# An antibody Fv against a Bacteroidales winged helix-turn-helix regulator

The binder covers a mostly helical surface of a winged helix-turn-helix transcriptional regulator from Bacteroidales. Acidic side chains dominate this patch, interspersed with arginine, proline and isoleucine.

Target sequence: MKQNEKMVELDIDTLGHYLDRALNVLIKRLNSVFKERGIDLQHAQFIILKVLYCRDGLSQRELAFQLGKDPAAVCRAVKYLENKGYVEQRPVNGTTNHVFLTERAKEIRPDIDGIADEITSLGLNGLDDEQIKNGIIFLTHIYHSAKP

Starting design: VH: DVQLQESGPSLVKPSQTLSLTCSVTGDPESVVGWSWIRKFPGNRLEYMGYVWTDGTAFYNPSLKSRISITRDTSKNQYYLDLNSVTTEDTATYYCANRTLAYWGQGTLVTVSA VL: DIVLTQSPATLSVTPGNSVSLSCRASQSVGDSLHWYQQKSHESPRLLIKYASSLESGIPSRFSGSGSGTDFTLSINSVETEDFGMYFCQQSKRRLYTFGGGTKLEIK

Modelled complex:
């Protein structure tokens, strides 16, 4: 019986668990706000757009590398973005397709950036500037030290 | 092709509430939030806050106890209420989309006894 | 609050010459810095978004550069319709802030 599965409360006190919980709650809020405001994006597509806003015209392999994501996940997200008119793919140096922002993606950038800032501001509420600065330094150190 | 137009009183007495309306025409579905900005004498611009189409608002903390920004999406109208005004609230008031790409023409509001 | 300091306060130029206007932020805003023009009796007009992206319909003689804390608006070969006020604005935080402006006037 499904009801007989044992529920165990775990006190998981590892850095990875704290990071995962914090990230997942922010993703859930981001997706919820996008839906409420009629934006046809989720976190998976949003992060691809954020990378392309920094450097347009990356290949799917370069996107996967920058995001630390499985190539299949990037492929699915790029196809979604292309179907919705946010990106287009064009050959570069012969045969390899690169992903480029459309005008629709450039036009929506201020809104999705604003929503992301709103969500992070909610998560940082009650912290002072020094705490926030030190938190960013902490996360940046982890990224650079653990990055393959 | 979004067009915004402010309307409301040009003269308000101290301690009263300043109420302005922004009417939006053109393609309002391409705009998902609206801002109010004011320009003081001497060319200083101050961002007052915004409202999203879902009613979520953000206010400049310096104004948060006095300001309300609301919407009526059925009329494509957005509203500013600023309570307990003083002569220091004399400014030209602009409505704009949330990202400040489209601005109304502005309306001068004078607060004077 | 992120404070934006614009310099110079006034810039006199002969039409045909080029100018640069400065905006300095009190803390990094990344590329979330935008430039506006406001002529007498008009509302602000967006010129440059995200430090360097020219808004549709704006003449190519306008350009923007910079990131972080130091930003520049450049006008190549100033024309008579370019005289007026220029403001920078940051959108790194929800509390948008503006610079104090630079007045571009005829020499």

HC and LC mark the antibody's heavy and light chains, each numbered sequentially, and residues without a chain label belong to the target. All structures and effects on binding come from computation, and none is measured. Each step makes one mutation in the template, the best design so far.

## CDR-H3 and CDR-H2

Step 1. The likely effect of HC T99->Y is that binding gets much weaker. In the starting design this CDR-H3 threonine rests against P110, but the tyrosine variant has no reliably placed complex. The ring may be too large for the space beside the proline.

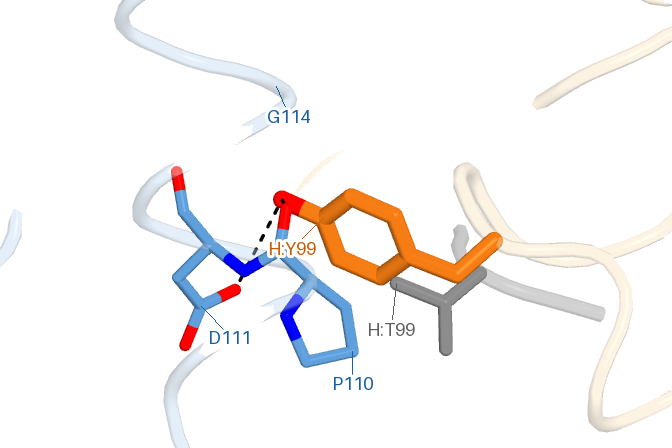
HC T99->Y beside target P110, D111 and G114, with the old side chain in gray, the new one in orange and target residues in blue. Here and below, any dashes link polar atoms that lie close in one sampled model; the description keeps to bonds found in a majority of the models.

Step 2. The HC D54->N variant is predicted to lose much of its affinity. The CDR-H2 aspartate lies against R37 and forms a salt bridge with it, despite sitting near the like-charged E36. Asparagine keeps the shape without the charge, and the binding mode becomes uncertain. The attraction to R37 apparently outweighs any repulsion from E36.

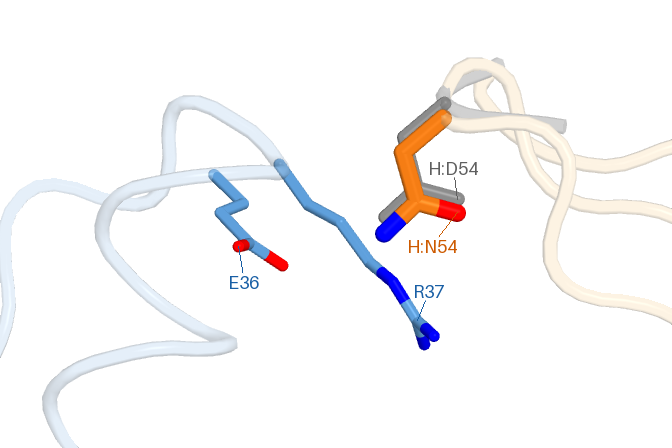
HC D54->N, overlaid on the template's pose, with target E36 and R37.

Step 3. When HC R98->H is introduced, the modelled complex is weaker. This CDR-H3 arginine hydrogen-bonds to the backbone of P110 and forms a salt bridge with D111. No dependable pose emerges for histidine, which is shorter and mostly neutral and probably cannot do the same work.

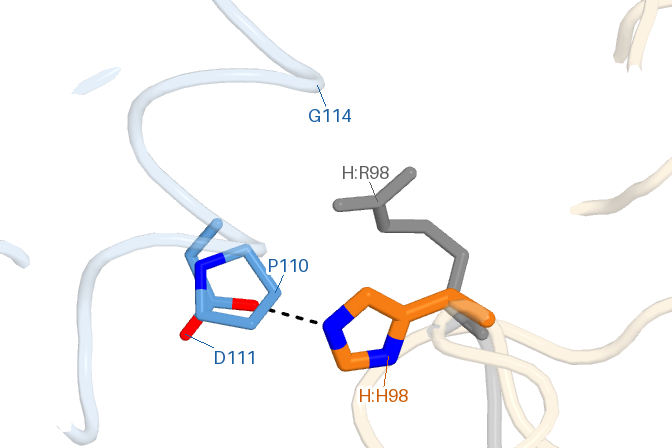
HC R98->H with target P110, D111 and G114.

Step 4. The HC R98->Y variant should bind far less tightly than the template. Tyrosine can donate a hydrogen bond, but it offers D111 no positive charge. That may be why the Fv finds no convincing position on the target.

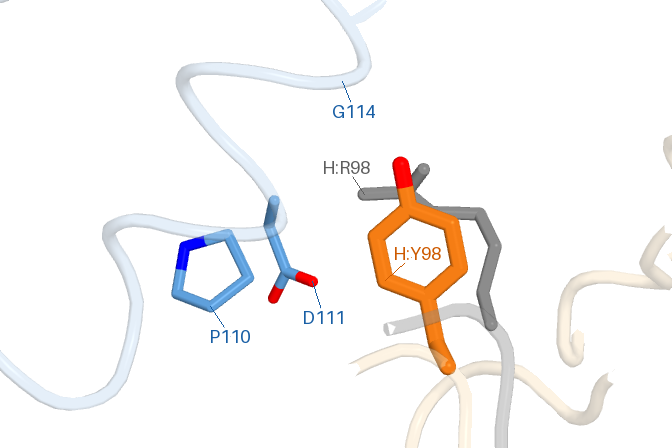
HC R98->Y with target P110, D111 and G114.

Step 5. The expected effect of HC W52->Y is much weaker binding. The CDR-H2 tryptophan spans R37, D111 and I115 and donates a hydrogen bond to E118. The variant's contacts cannot be assigned with confidence, but a smaller ring plausibly fails to bridge these parts of the target. The starting design remains the template.

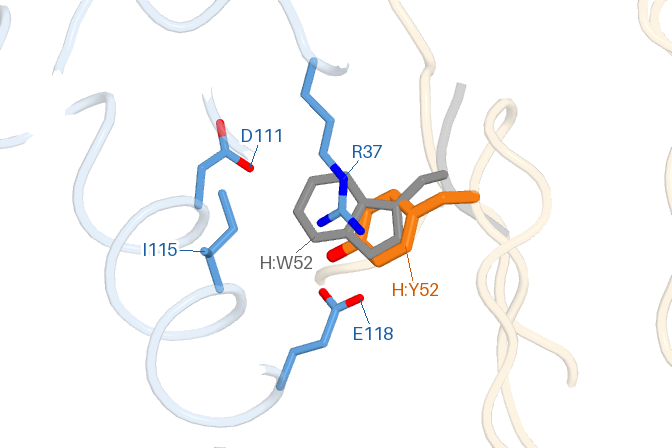
HC W52->Y among target R37, D111, I115 and E118.

## Heavy-chain residues around target D111

Step 6. The HC V32->L variant is predicted to gain affinity. Valine in CDR-H1 touches D111, and the longer leucine keeps that contact while reaching I39 in a target loop. HC D54 also comes to rest against E36. The added hydrophobic packing on I39 is the likeliest source of the gain, and HC L32 enters the template.

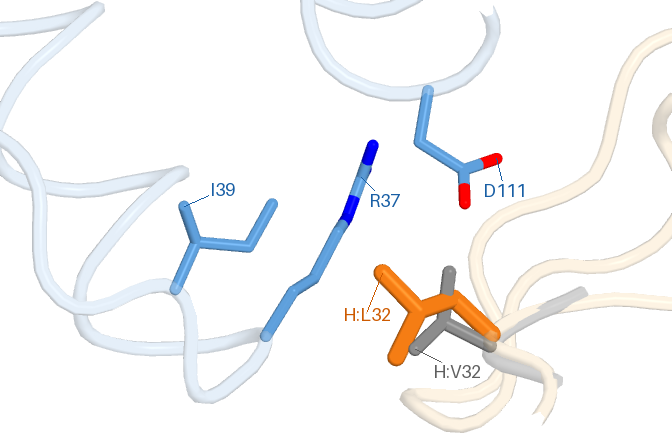
HC V32->L with target R37, I39 and D111.

Step 7. With HC R98->F, the computed complex is far weaker. Phenylalanine can replace neither the hydrogen bond to the P110 backbone nor the salt bridge to D111, and the pose is unresolved. Taken with histidine and tyrosine, this suggests that the position depends on arginine's charge and reach.

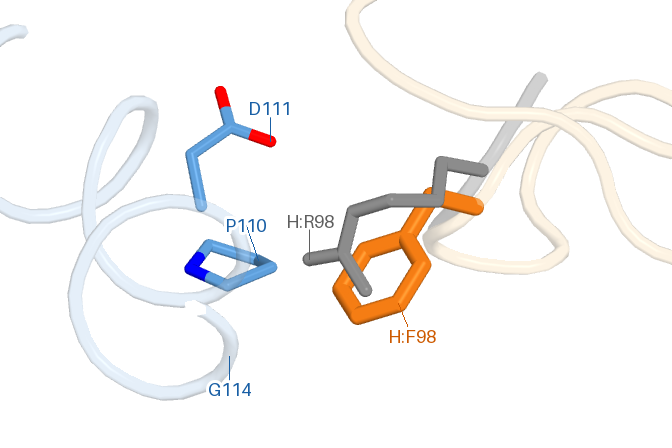
HC R98->F with target P110, D111 and G114.

## The margins of CDR-H2 and CDR-H1

Step 8. The HC T56->L variant should bind less tightly than the template. The CDR-H2 threonine only grazes R37 and E118, and leucine does the same, so the contacts leave the loss unexplained. Threonine stays.

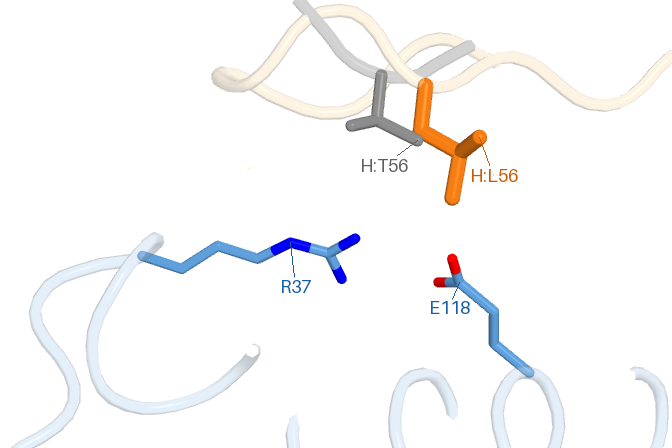
HC T56->L near target R37 and E118.

Step 9. The likely effect of HC Y50->L is that binding gets stronger. This CDR-H2 tyrosine just brushes E118, and leucine makes no lasting target contact. Elsewhere, LC R94 gains packing against D117, HC W52 loses its contact with D111 and its hydrogen bond to E118, and HC D54 stops packing against E36. A smaller side chain may let the interface settle differently, though these changes do not clearly explain the gain. HC L50 is carried forward with HC L32.

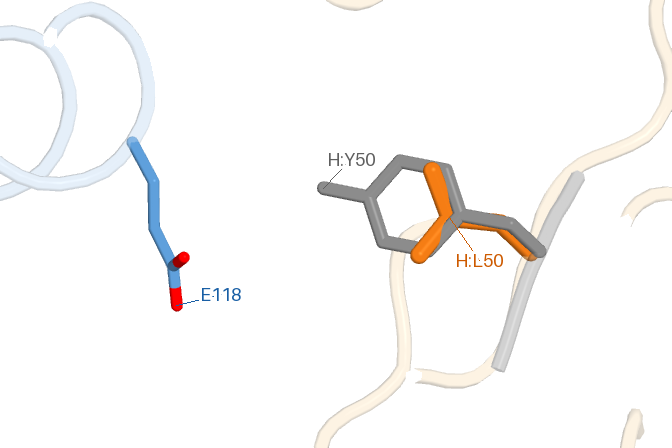
HC Y50->L near target E118.

Step 10. The HC E29->K variant is expected to keep about the affinity of the template. Neither side chain engages the target consistently from this CDR-H1 position, which probably explains why reversing the charge matters so little. The mutation is not kept.

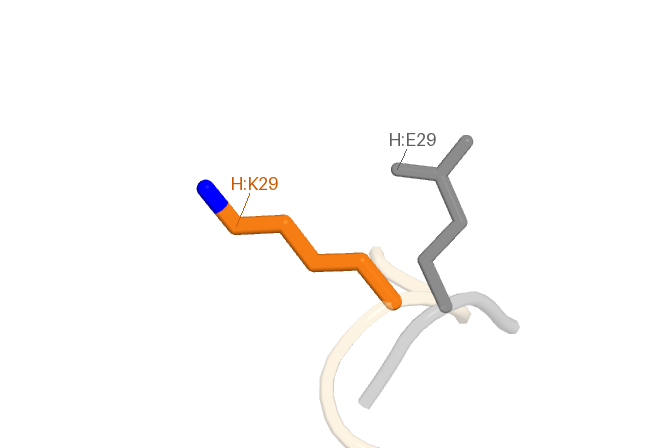
HC E29->K, with no target residue close enough to be drawn.

## CDR-L2 and CDR-L3

Step 11. When LC Y50->E is introduced, the predicted complex is much weaker. The CDR-L2 tyrosine lies across R109 and P110 and hydrogen-bonds to D113, whereas the glutamate variant has no trustworthy pose. Losing the ring and bringing a negative charge toward D113 probably cost more than any attraction to R109 can repay.

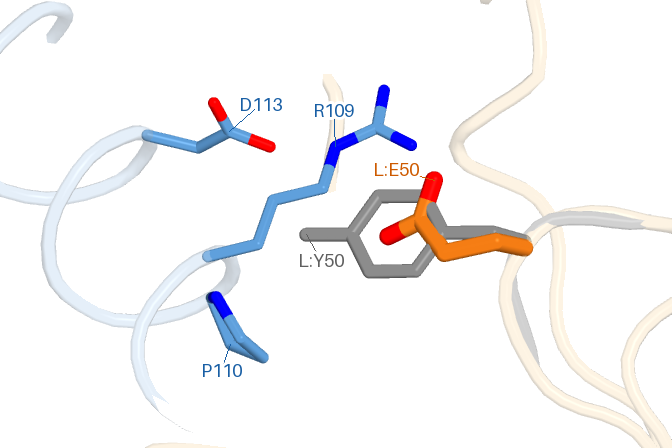
LC Y50->E, overlaid on the template's pose, with target R109, P110 and D113.

Step 12. The LC R94->F variant should bind more tightly than the template. This CDR-L3 arginine packs against D117 and E118, and it holds D117 through a salt bridge and a backbone hydrogen bond. Phenylalanine retains only the backbone bond, while HC F58 gains packing against E118. The salt bridge thus appears dispensable, and the benefit may be indirect, arising from a better fit around E118. LC F94 joins the template.

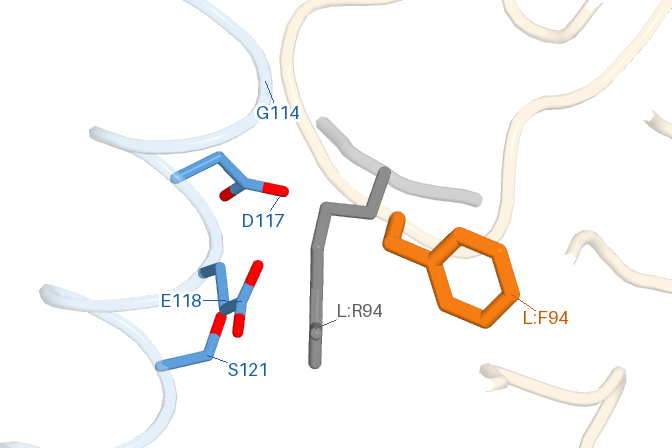
LC R94->F with target G114, D117, E118 and S121.

## CDR-H1 and CDR-L1

Step 13. The likely effect of HC E29->K on the updated template is that binding stays about the same. As before, neither glutamate nor lysine makes a persistent target contact, and the template keeps glutamate.

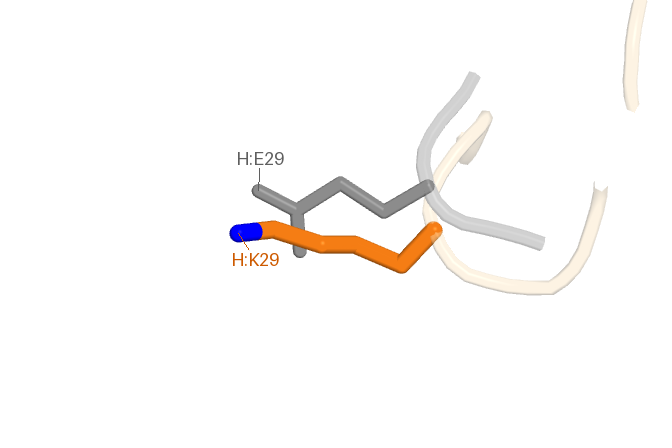
HC E29->K, with no target residue near enough to show.

Step 14. The HC L32->V variant is predicted to lose a great deal of affinity. Returning to valine preserves the D111 contact but gives up I39, and the Fv shifts on the target. This loss is more pronounced than the gain in step 6, so the current template may lean more heavily on the leucine.

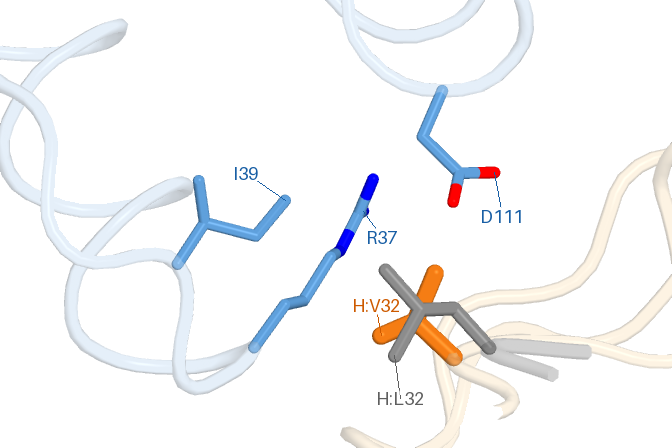
HC L32->V with target R37, I39 and D111.

Step 15. With LC D31->N, the modelled complex is far weaker. The CDR-L1 aspartate forms a salt bridge with R109, and the neutral amide leaves the Fv without a well-defined placement. As at HC D54, similar shape seems to be no substitute for a negative charge facing a target arginine.

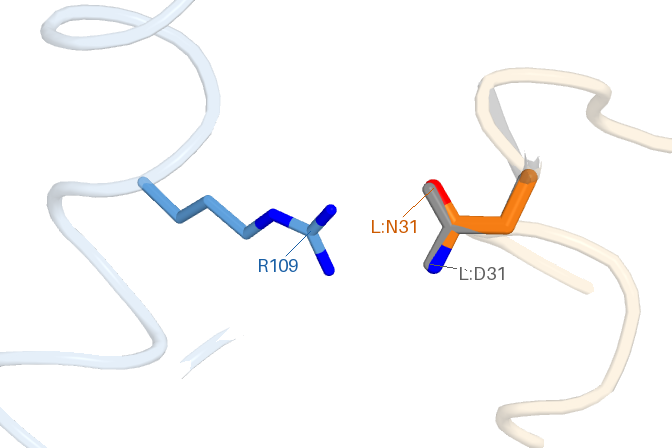
LC D31->N, overlaid on the template's pose, with target R109.

Step 16. The HC L32->N variant should bind less tightly than the template. Asparagine still touches D111 and adds a hydrogen bond to it, but loses I39. That bond may be why the penalty is smaller than with valine. Both replacements point to I39 packing as leucine's advantage, and leucine stays.

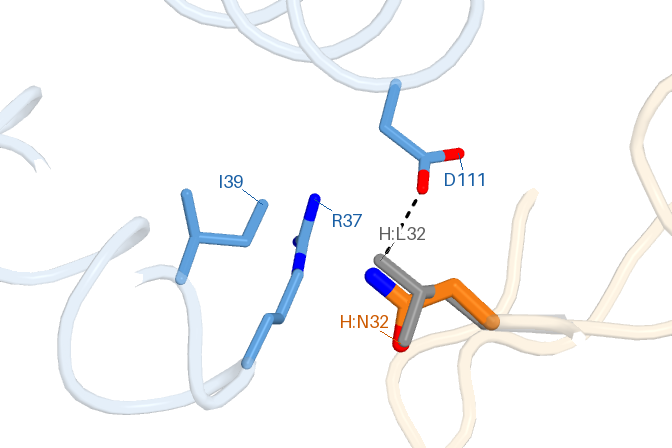
HC L32->N with target R37, I39 and D111.

## The whole interface

The best design carries HC V32->L, HC Y50->L and LC R94->F. It is predicted to bind far more strongly than the starting design, with a confidently modelled interface. In that model HC W52 again touches D111 and HC D54 again touches E36, so the loss of those contacts in step 9 is not a lasting feature.

Final design: VH: DVQLQESGPSLVKPSQTLSLTCSVTGDPESVLGWSWIRKFPGNRLEYMGLVWTDGTAFYNPSLKSRISITRDTSKNQYYLDLNSVTTEDTATYYCANRTLAYWGQGTLVTVSA VL: DIVLTQSPATLSVTPGNSVSLSCRASQSVGDSLHWYQQKSHESPRLLIKYASSLESGIPSRFSGSGSGTDFTLSINSVETEDFGMYFCQQSKRFLYTFGGGTKLEIK

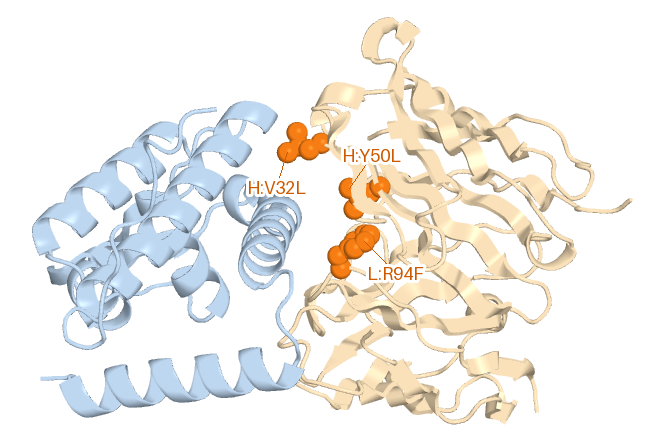
The whole final complex, with the target in pale blue, the binder in pale orange and the side chains that differ from the start as orange spheres.

The predictions favor a binder that matches specific target charges: aspartate at HC 54 for R37, aspartate at LC 31 for R109, and arginine at HC 98 for D111 and the P110 backbone. Around these, they favor closely fitted packing. Leucine at HC 32 reaches I39, tryptophan at HC 52 spans R37, D111 and I115, a compact threonine at HC 99 meets P110, and tyrosine at LC 50 covers R109 and P110 while bonding to D113.

Near D117 and E118, the preferred combination is leucine at HC 50 and phenylalanine at LC 94, which leaves the backbone bond to D117 intact and HC F58 against E118. Reversing the charge at HC 29 brings no predicted benefit. The predictions argue against neutralizing HC D54 or LC D31, placing rings at HC 98 or HC 99, shrinking HC W52 or HC L32, putting leucine at HC 56, and making LC 50 acidic.